The target is a bacterial group II intron reverse transcriptase/maturase, possibly a single domain of it.

Target sequence: MLEALEKGVKGGVWFSLIDKVYRPSTLYAAWLTVKANKGSAGTDRQSIRDFERNLDDNLTRLHQELQEGRYRPRPIRRVYIDKPGSKAKRPLGIPCVRDRVVQAALRLVIEPIFEREFVETR

Starting minibinder sequence: QRESFYEAVIEKFGEDPDDDDVEDYVELQEFLTISALGYAKLSKEDPEAAKELYDLVSKLMSGYISDDELREIFKNGGSEEDVVEKVARILLFQ

Predicted structure:
Amino acid sequence: MLEALEKGVKGGVWFSLIDKVYRPSTLYAAWLTVKANKGSAGTDRQSIRDFERNLDDNLTRLHQELQEGRYRPRPIRRVYIDKPGSKAKRPLGIPCVRDRVVQAALRLVIEPIFEREFVETR
Amino acid sequence: QRESFYEAVIEKFGEDPDDDDVEDYVELQEFLTISALGYAKLSKEDPEAAKELYDLVSKLMSGYISDDELREIFKNGGSEEDVVEKVARILLFQ
């Protein structure tokens, strides 16, 4: 049997999920899905366009924060649609674009594990 | 399963839910479901990776659900149907 090394395990150790999440290629692919879905800025007021304007720096910071274990999501921005006296339902809230990228990156890493079984079963 | 996610949103909000609410709630149900199923599979093959997955999901979901609710969704790796039901119950029907 070929060892776990063929499965991308570094140094003979079991694979690390967080290493796959912070790979530059994973973060860039995650960004593309976030850009395609669009959406409003979160609490940091950074729009999709703002994020793209400094894309390399933004992705590098995410990479470093995740690699160093210091990544923490920003608070969710709640948006009220009906302001005066209305008890309209609240939306779930809008995460910051950078945090949407991290969520998308995680999904990209775990989806193949699940989707391979889905595709095989039809 | 996307159909099931839409059905849960309609049950919560009625027949004409806001389009933005529909997409946001469906996406969150998907994310939690995929994450919990991935966790169950990883727990068997790579417990360290499973822990990393759980920890990151916990961070990302902290504004939406409690730690206890997340633990319940990820508990015991039930069938896909069981996970989908738990996600809908916790996210939409508390």

All structures and binding effects described here are computed predictions rather than measurements.

## Mutant 1

Q: What do D24->E and L37->F in binder helix 2 do together with E80->K in helix 5?

A: Predicted affinity is lower, so the starting design remains the parent. The longer E24 reaches target L92, which D24 only grazed. F37 meets target F114 as leucine did, and K80 finds target F118. These added contacts do not explain the decline.

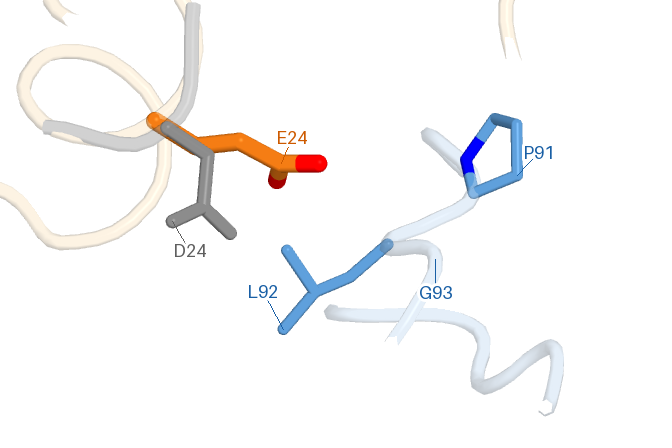
D24->E near target P91, L92 and G93, with the old side chain gray, the new one orange and target residues blue. Each close-up shows one of several predicted models, with close polar atoms joined by dashes; the text counts only contacts that most of the models share.

## Mutant 2

Q: How does the binder fare with F31->Y in helix 2, plus L60->A and Y64->F in helix 3?

A: It is predicted to bind much more weakly. Y31 keeps target Q103 but loses L106, and the small A60 keeps target P73 but loses V102 and Q103. F64 gains contacts with target R78, L92 and G93, which may not make up for thinner packing against the target's helix.

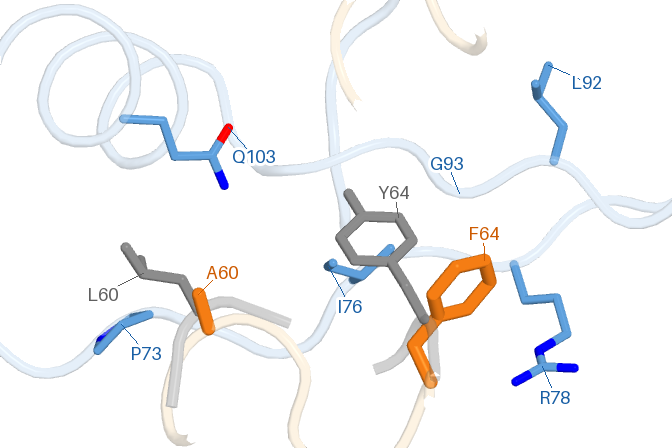
Y64->F and L60->A near target P73, I76, R78 and Q103, with the old binder laid onto the new pose.

## Mutant 3

Q: What follows from L56->R in helix 3?

A: Predicted affinity is much lower. The parent's leucine rests against target L106, whereas the mutant cannot be placed reliably. A long, charged side chain probably suits this hydrophobic spot poorly.

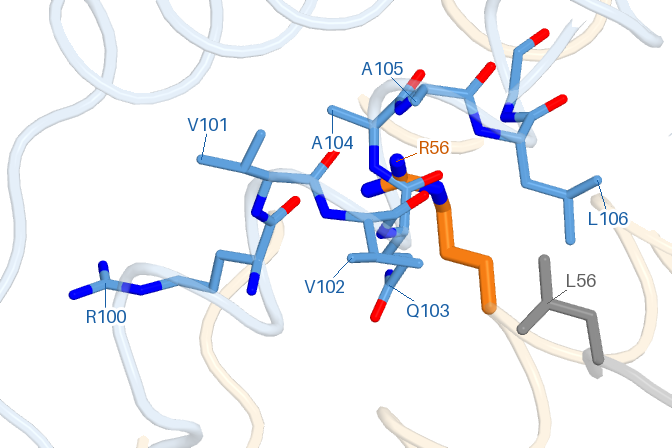
L56->R near target V102, Q103 and L106, with the mutant laid onto the parent's pose.

## Mutant 4

Q: What happens when E30->D and I34->T in helix 2 join E52->I in helix 3?

A: The mutant is predicted to bind far more weakly, and its placement is uncertain. In the parent, E30 forms a salt bridge with target R107, I34 lies against target R107, I110 and E111, and E52 hydrogen-bonds to the backbone of target L17 and I18. Aspartate has less reach, threonine less hydrophobic surface, and isoleucine no hydrogen-bonding side chain, so any could contribute.

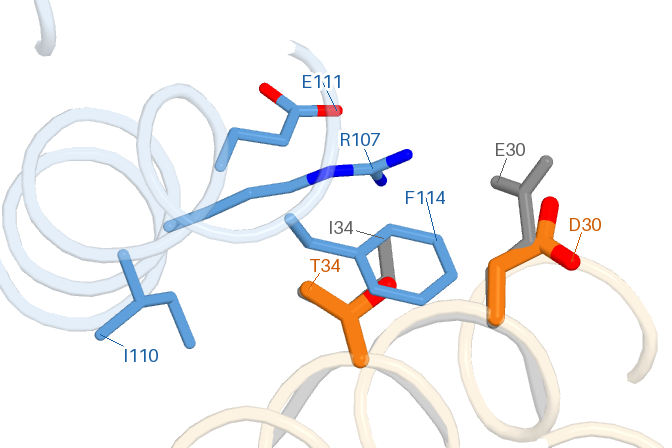
I34->T and E30->D near target R107, I110 and E111, with the mutant laid onto the parent's pose.

## Mutant 5

Q: What is the effect of F31->Q in helix 2 with L56->V and Y64->I in helix 3?

A: Predicted affinity is far lower, and no dependable pose emerges. The parent's F31 and L56 both cover target L106, while Y64 touches target I76. A polar glutamine and a shorter valine might leave L106 poorly covered, though no substitution is isolated.

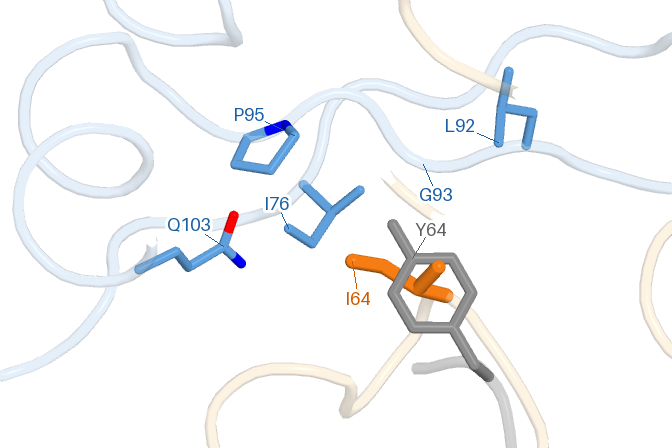
Y64->I near target I76, L92, G93 and P95.

## Mutant 6

Q: How does L42->K in helix 2 affect binding?

A: The mutant is predicted to bind much more weakly. Leucine touched target I113, but lysine finds no stable partner. The binder shifts, and its E52 loses both packing and a hydrogen bond with target L17. A charge beside this hydrophobic surface may disturb how the binder sits.

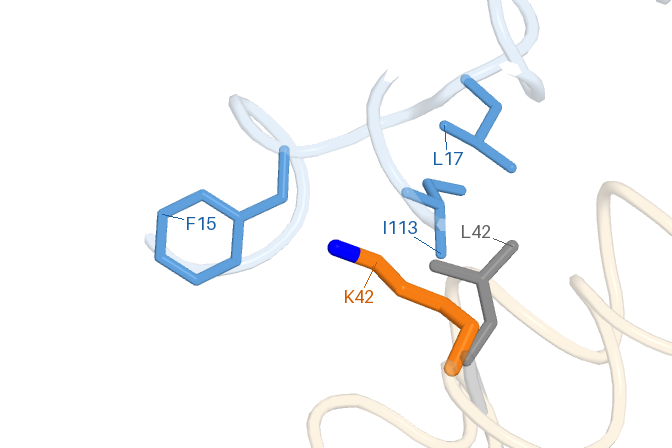
L42->K near target F15, L17 and I113.

## Mutant 7

Q: What does E45->D in helix 2 do?

A: Predicted affinity is about the same, and the parent stays. Although the pose moves, neither acid contacts the target consistently, so shortening the side chain probably costs little.

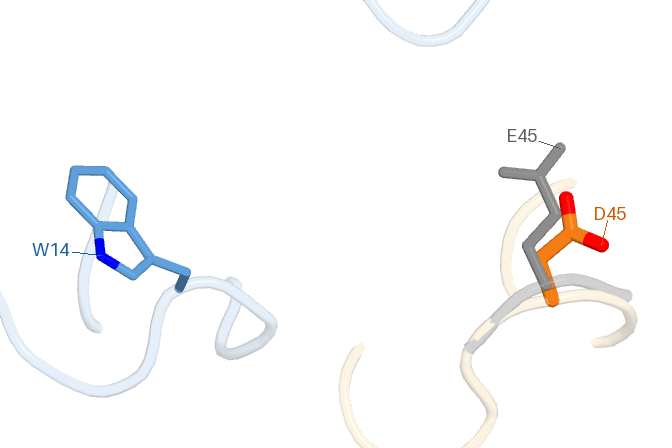
E45->D near target W14.

## Mutant 8

Q: What comes of E52->N in helix 3?

A: Predicted affinity is much lower. Glutamate hydrogen-bonded to the backbone of target L17 and I18, but asparagine makes no lasting contact. It is shorter and neutral, so reach, charge or both seem to matter here. A new contact between binder D24 and target L92 does not compensate.

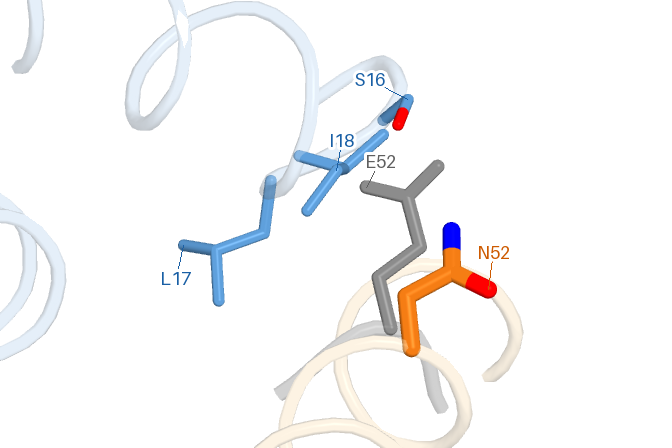
E52->N near target S16, L17 and I18.

## Mutant 9

Q: How do D21->K and K41->Y in helix 2 combine with K59->Q in helix 3?

A: This mutant is predicted to bind far more weakly. Y41 still touches target I113 and E117 but cannot form lysine's salt bridge with E117. In a shifted pose, K21 reaches target I81 and Q59 stays against target P73. The lost charge pair is one possible cause.

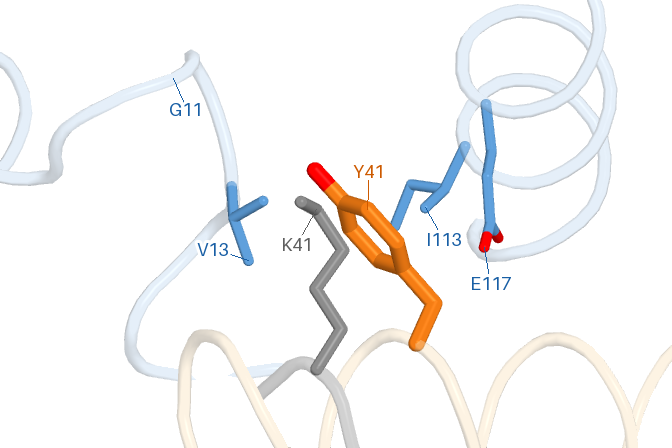
K41->Y near target V13, I113 and E117.

## Mutant 10

Q: What results from G38->V in helix 2?

A: Predicted affinity is higher, and this mutant becomes the parent. Glycine made no stable contact, whereas valine nestles against target I110, I113 and F114, probably filling a hydrophobic gap. Binder L42 loses target I113 here too, suggesting that L42->K suffered from more than losing that contact.

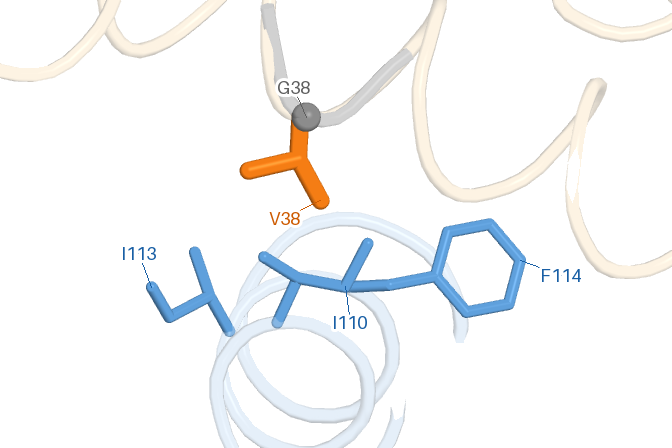
G38->V near target I110, I113 and F114.

## Mutant 11

Q: How does the V38 parent respond to L56->F in helix 3?

A: The mutant is predicted to bind more weakly. Like this parent's leucine, the ring touches target V102 and L106, but it trades Y71 for I18 and L66. Binder E52 loses its hydrogen bond to target I18, and binder L60 leaves target V102. The extra bulk seems to displace useful neighbours.

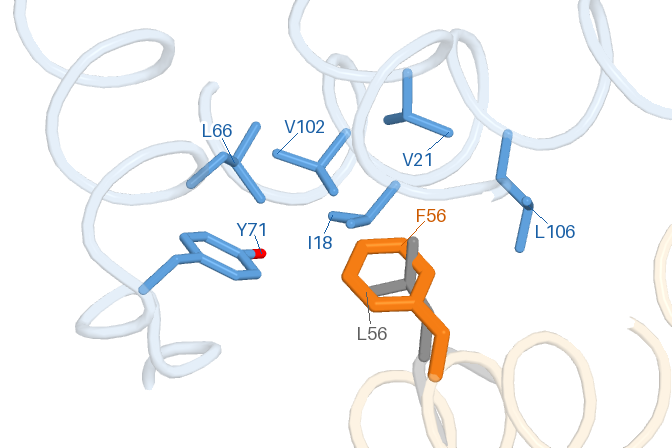
L56->F near target I18, L66, Y71, V102 and L106.

## Mutant 12

Q: What do D18->N in a loop, D21->N in helix 2 and L60->M in helix 3 do together?

A: Predicted affinity is much lower. Both aspartates formed salt bridges with target R90, which neutral asparagines cannot keep, although N21 hydrogen-bonds to target S40. As the pose shifts, M60 retains target V102 but exchanges Y71 and Q103 for L106. Either the lost charges or the repacking could be responsible.

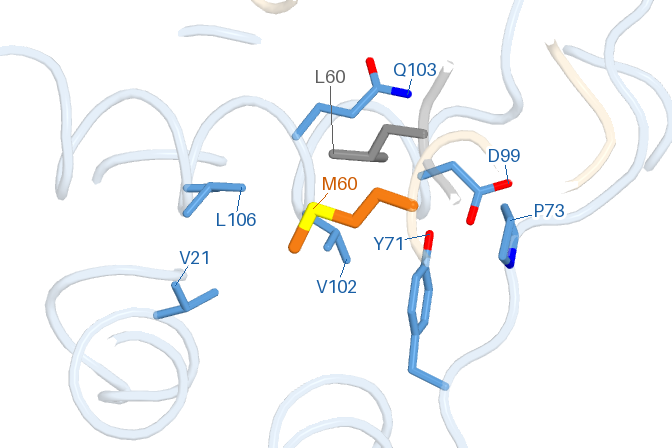
L60->M near target Y71, V102, Q103 and L106.

## Mutant 13

Q: What happens with D24->W and F31->D in helix 2, plus D46->V in a loop?

A: The mutant is predicted to bind more weakly. D31 forms a salt bridge with target R107 but gives up the ring's contacts with target Q103 and L106. The binder shifts, with W24 meeting target G39, I94 and R100, and V46 meeting target L5 and E6. Losing the aromatic packing may outweigh these gains.

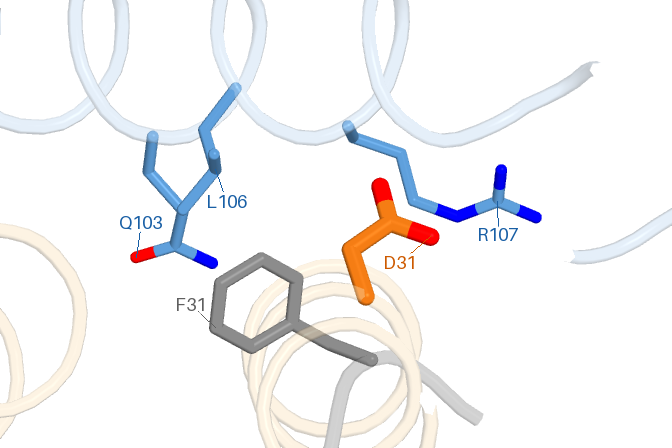
F31->D near target Q103, L106 and R107.

## Mutant 14

Q: What follows from D21->S and L28->I in helix 2 with L60->H in helix 3?

A: Predicted affinity is far lower. In an altered pose, S21 lacks the salt bridge to target R90, and I28 leaves target L92. H60 hydrogen-bonds to target Q103 but loses Y71 and V102. A polar ring may be a poor replacement for leucine there, though the accompanying substitutions cloud the inference.

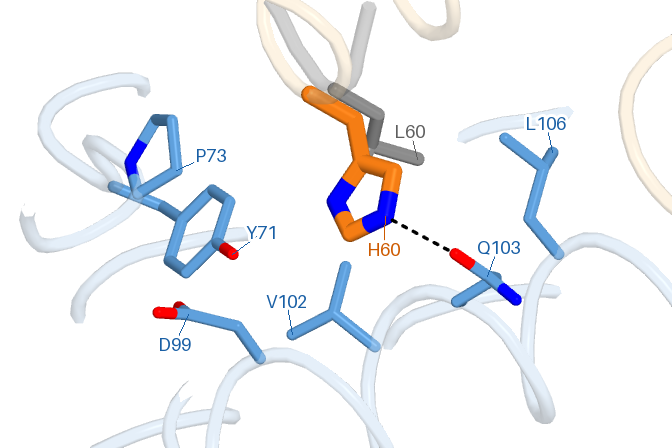
L60->H near target Y71, D99, V102 and Q103.

## Mutant 15

Q: What is the effect of L32->A in helix 2?

A: Predicted affinity is essentially unchanged, and the parent is kept. Neither residue engages the target steadily. The pose shifts and binder D21 loses its salt bridge to target R90, so that pair appears dispensable.

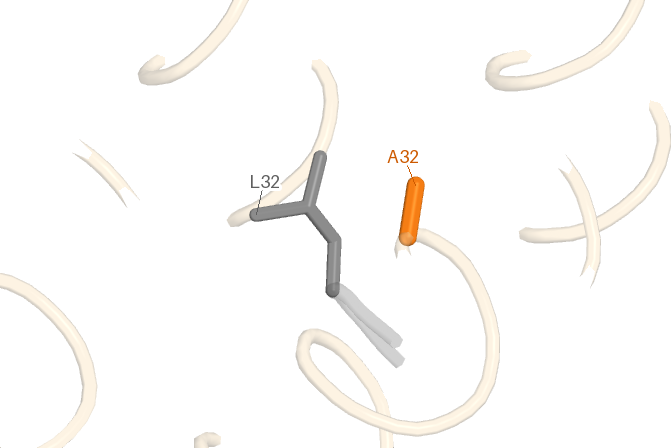
L32->A, with no target residue close enough to draw.

## Mutant 16

Q: How does the binder fare with K12->R in helix 1, D24->I in helix 2 and A49->Q in helix 3?

A: It is predicted to bind more tightly, and all these substitutions join V38 in the new parent. K12 had no regular partner, but in the shifted pose R12 forms a salt bridge with target D82 and hydrogen bonds with the backbone of target K83 and R90. I24 settles against target I94, P95 and R100, and Q49 makes fuller contact with target L17 than alanine did. Arginine's versatile bonding and isoleucine's hydrophobic surface both plausibly help, but their shares cannot be separated.

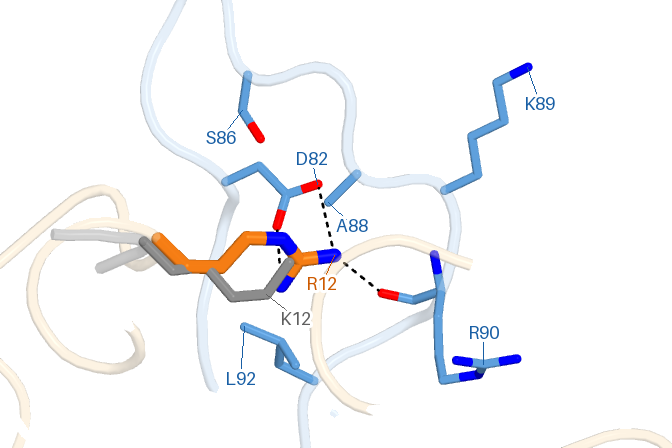
K12->R near target D82, A88, R90 and L92, with the old binder laid onto the new pose.

## Mutant 17

Q: What do F31->M and I34->E in helix 2 do with F93->Y in helix 5?

A: Predicted affinity is lower. M31 keeps target L106 but loses Q103 and R107. E34 pairs with target R107, yet leaves target I110 and sits near the like charge of target E111. Position 93 hardly engages the target either way, so reduced packing and charge repulsion are likelier causes.

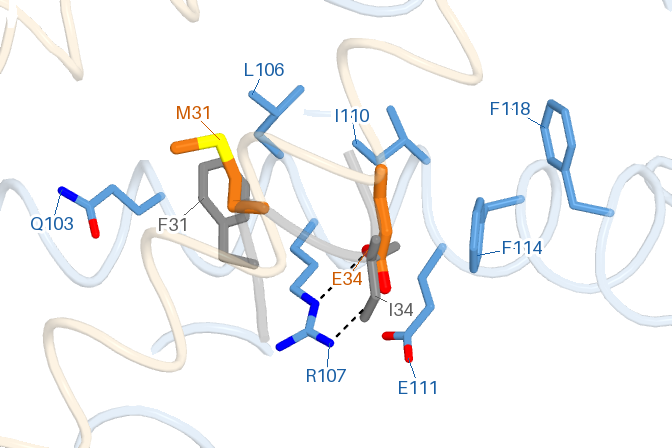
I34->E and F31->M near target L106, R107, I110 and E111.

## Mutant 18

Q: What comes of E27->K in helix 2, V57->L in helix 3 and E69->D in helix 4?

A: The mutant is predicted to bind more weakly. K27 still touches target N37 but loses the hydrogen bond to it and the salt bridge to target R107. The shorter D69 no longer pairs with target R90, and L57 loses valine's marginal contact with target L106. Binder R12 also parts from target D82, so lost charge pairs are a plausible explanation.

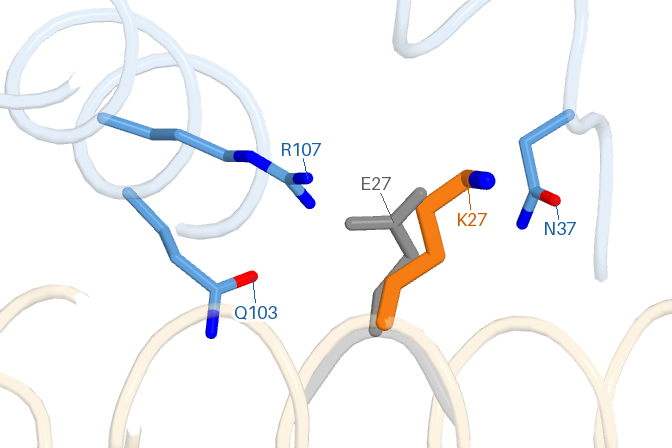
E27->K near target N37, Q103 and R107.

## Mutant 19

Q: How does G63->Q in helix 3 affect binding?

A: Predicted affinity is about the same, so the parent stays. Glutamine lies against target P75 and I76, where glycine only brushed I76. Losses elsewhere, including binder Y25's hydrogen bond to target G93, may offset the gain.

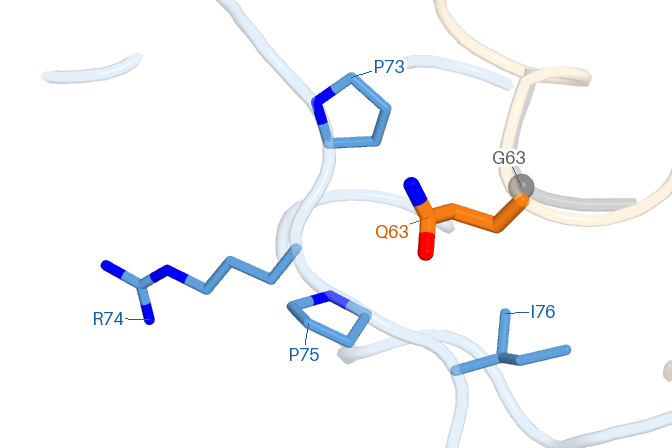
G63->Q near target P73, P75 and I76.

## What the predictions favor

The best design is mutant 16, carrying K12->R, D24->I, G38->V and A49->Q. Its predicted affinity is much higher than the starting design's, and its interface is modelled with confidence.

Final sequence: QRESFYEAVIERFGEDPDDDDVEIYVELQEFLTISALVYAKLSKEDPEQAKELYDLVSKLMSGYISDDELREIFKNGGSEEDVVEKVARILLFQ

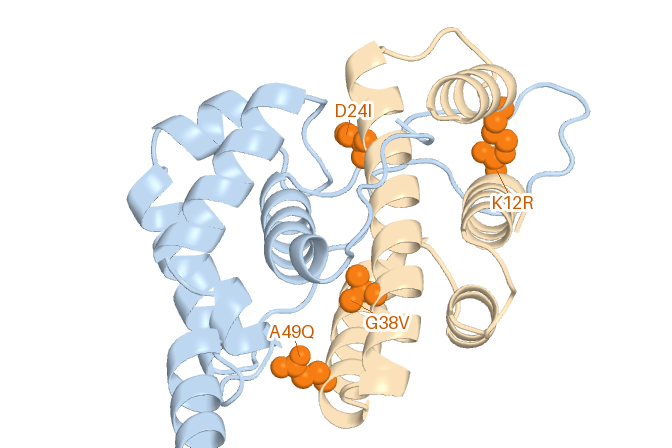
The final complex, with the target pale blue, the binder pale orange and side chains changed from the start as orange spheres.

The predictions favor hydrophobic binder side chains along the target surface running from V102 to F114. Single substitutions support valine over glycine at 38, and leucine over arginine or phenylalanine at 56. Combined substitutions suggest, less firmly, keeping F31, I34 and L60.

Around this core, they favor glutamate at binder position 52 for the backbone of target L17 and I18. With less certainty, they favor binder E27 and E30 facing target R107, and binder E69 facing target R90. Binder R12, I24 and Q49 are supported as a group, meeting target D82, I94 and L17 respectively.

The predictions argue against positive charge at binder positions 42 and 56, extra bulk at 56, asparagine at 52, and probably an acid at 34 beside target E111. Positions 32, 45 and 63 tolerate the substitutions tried, without a predicted gain.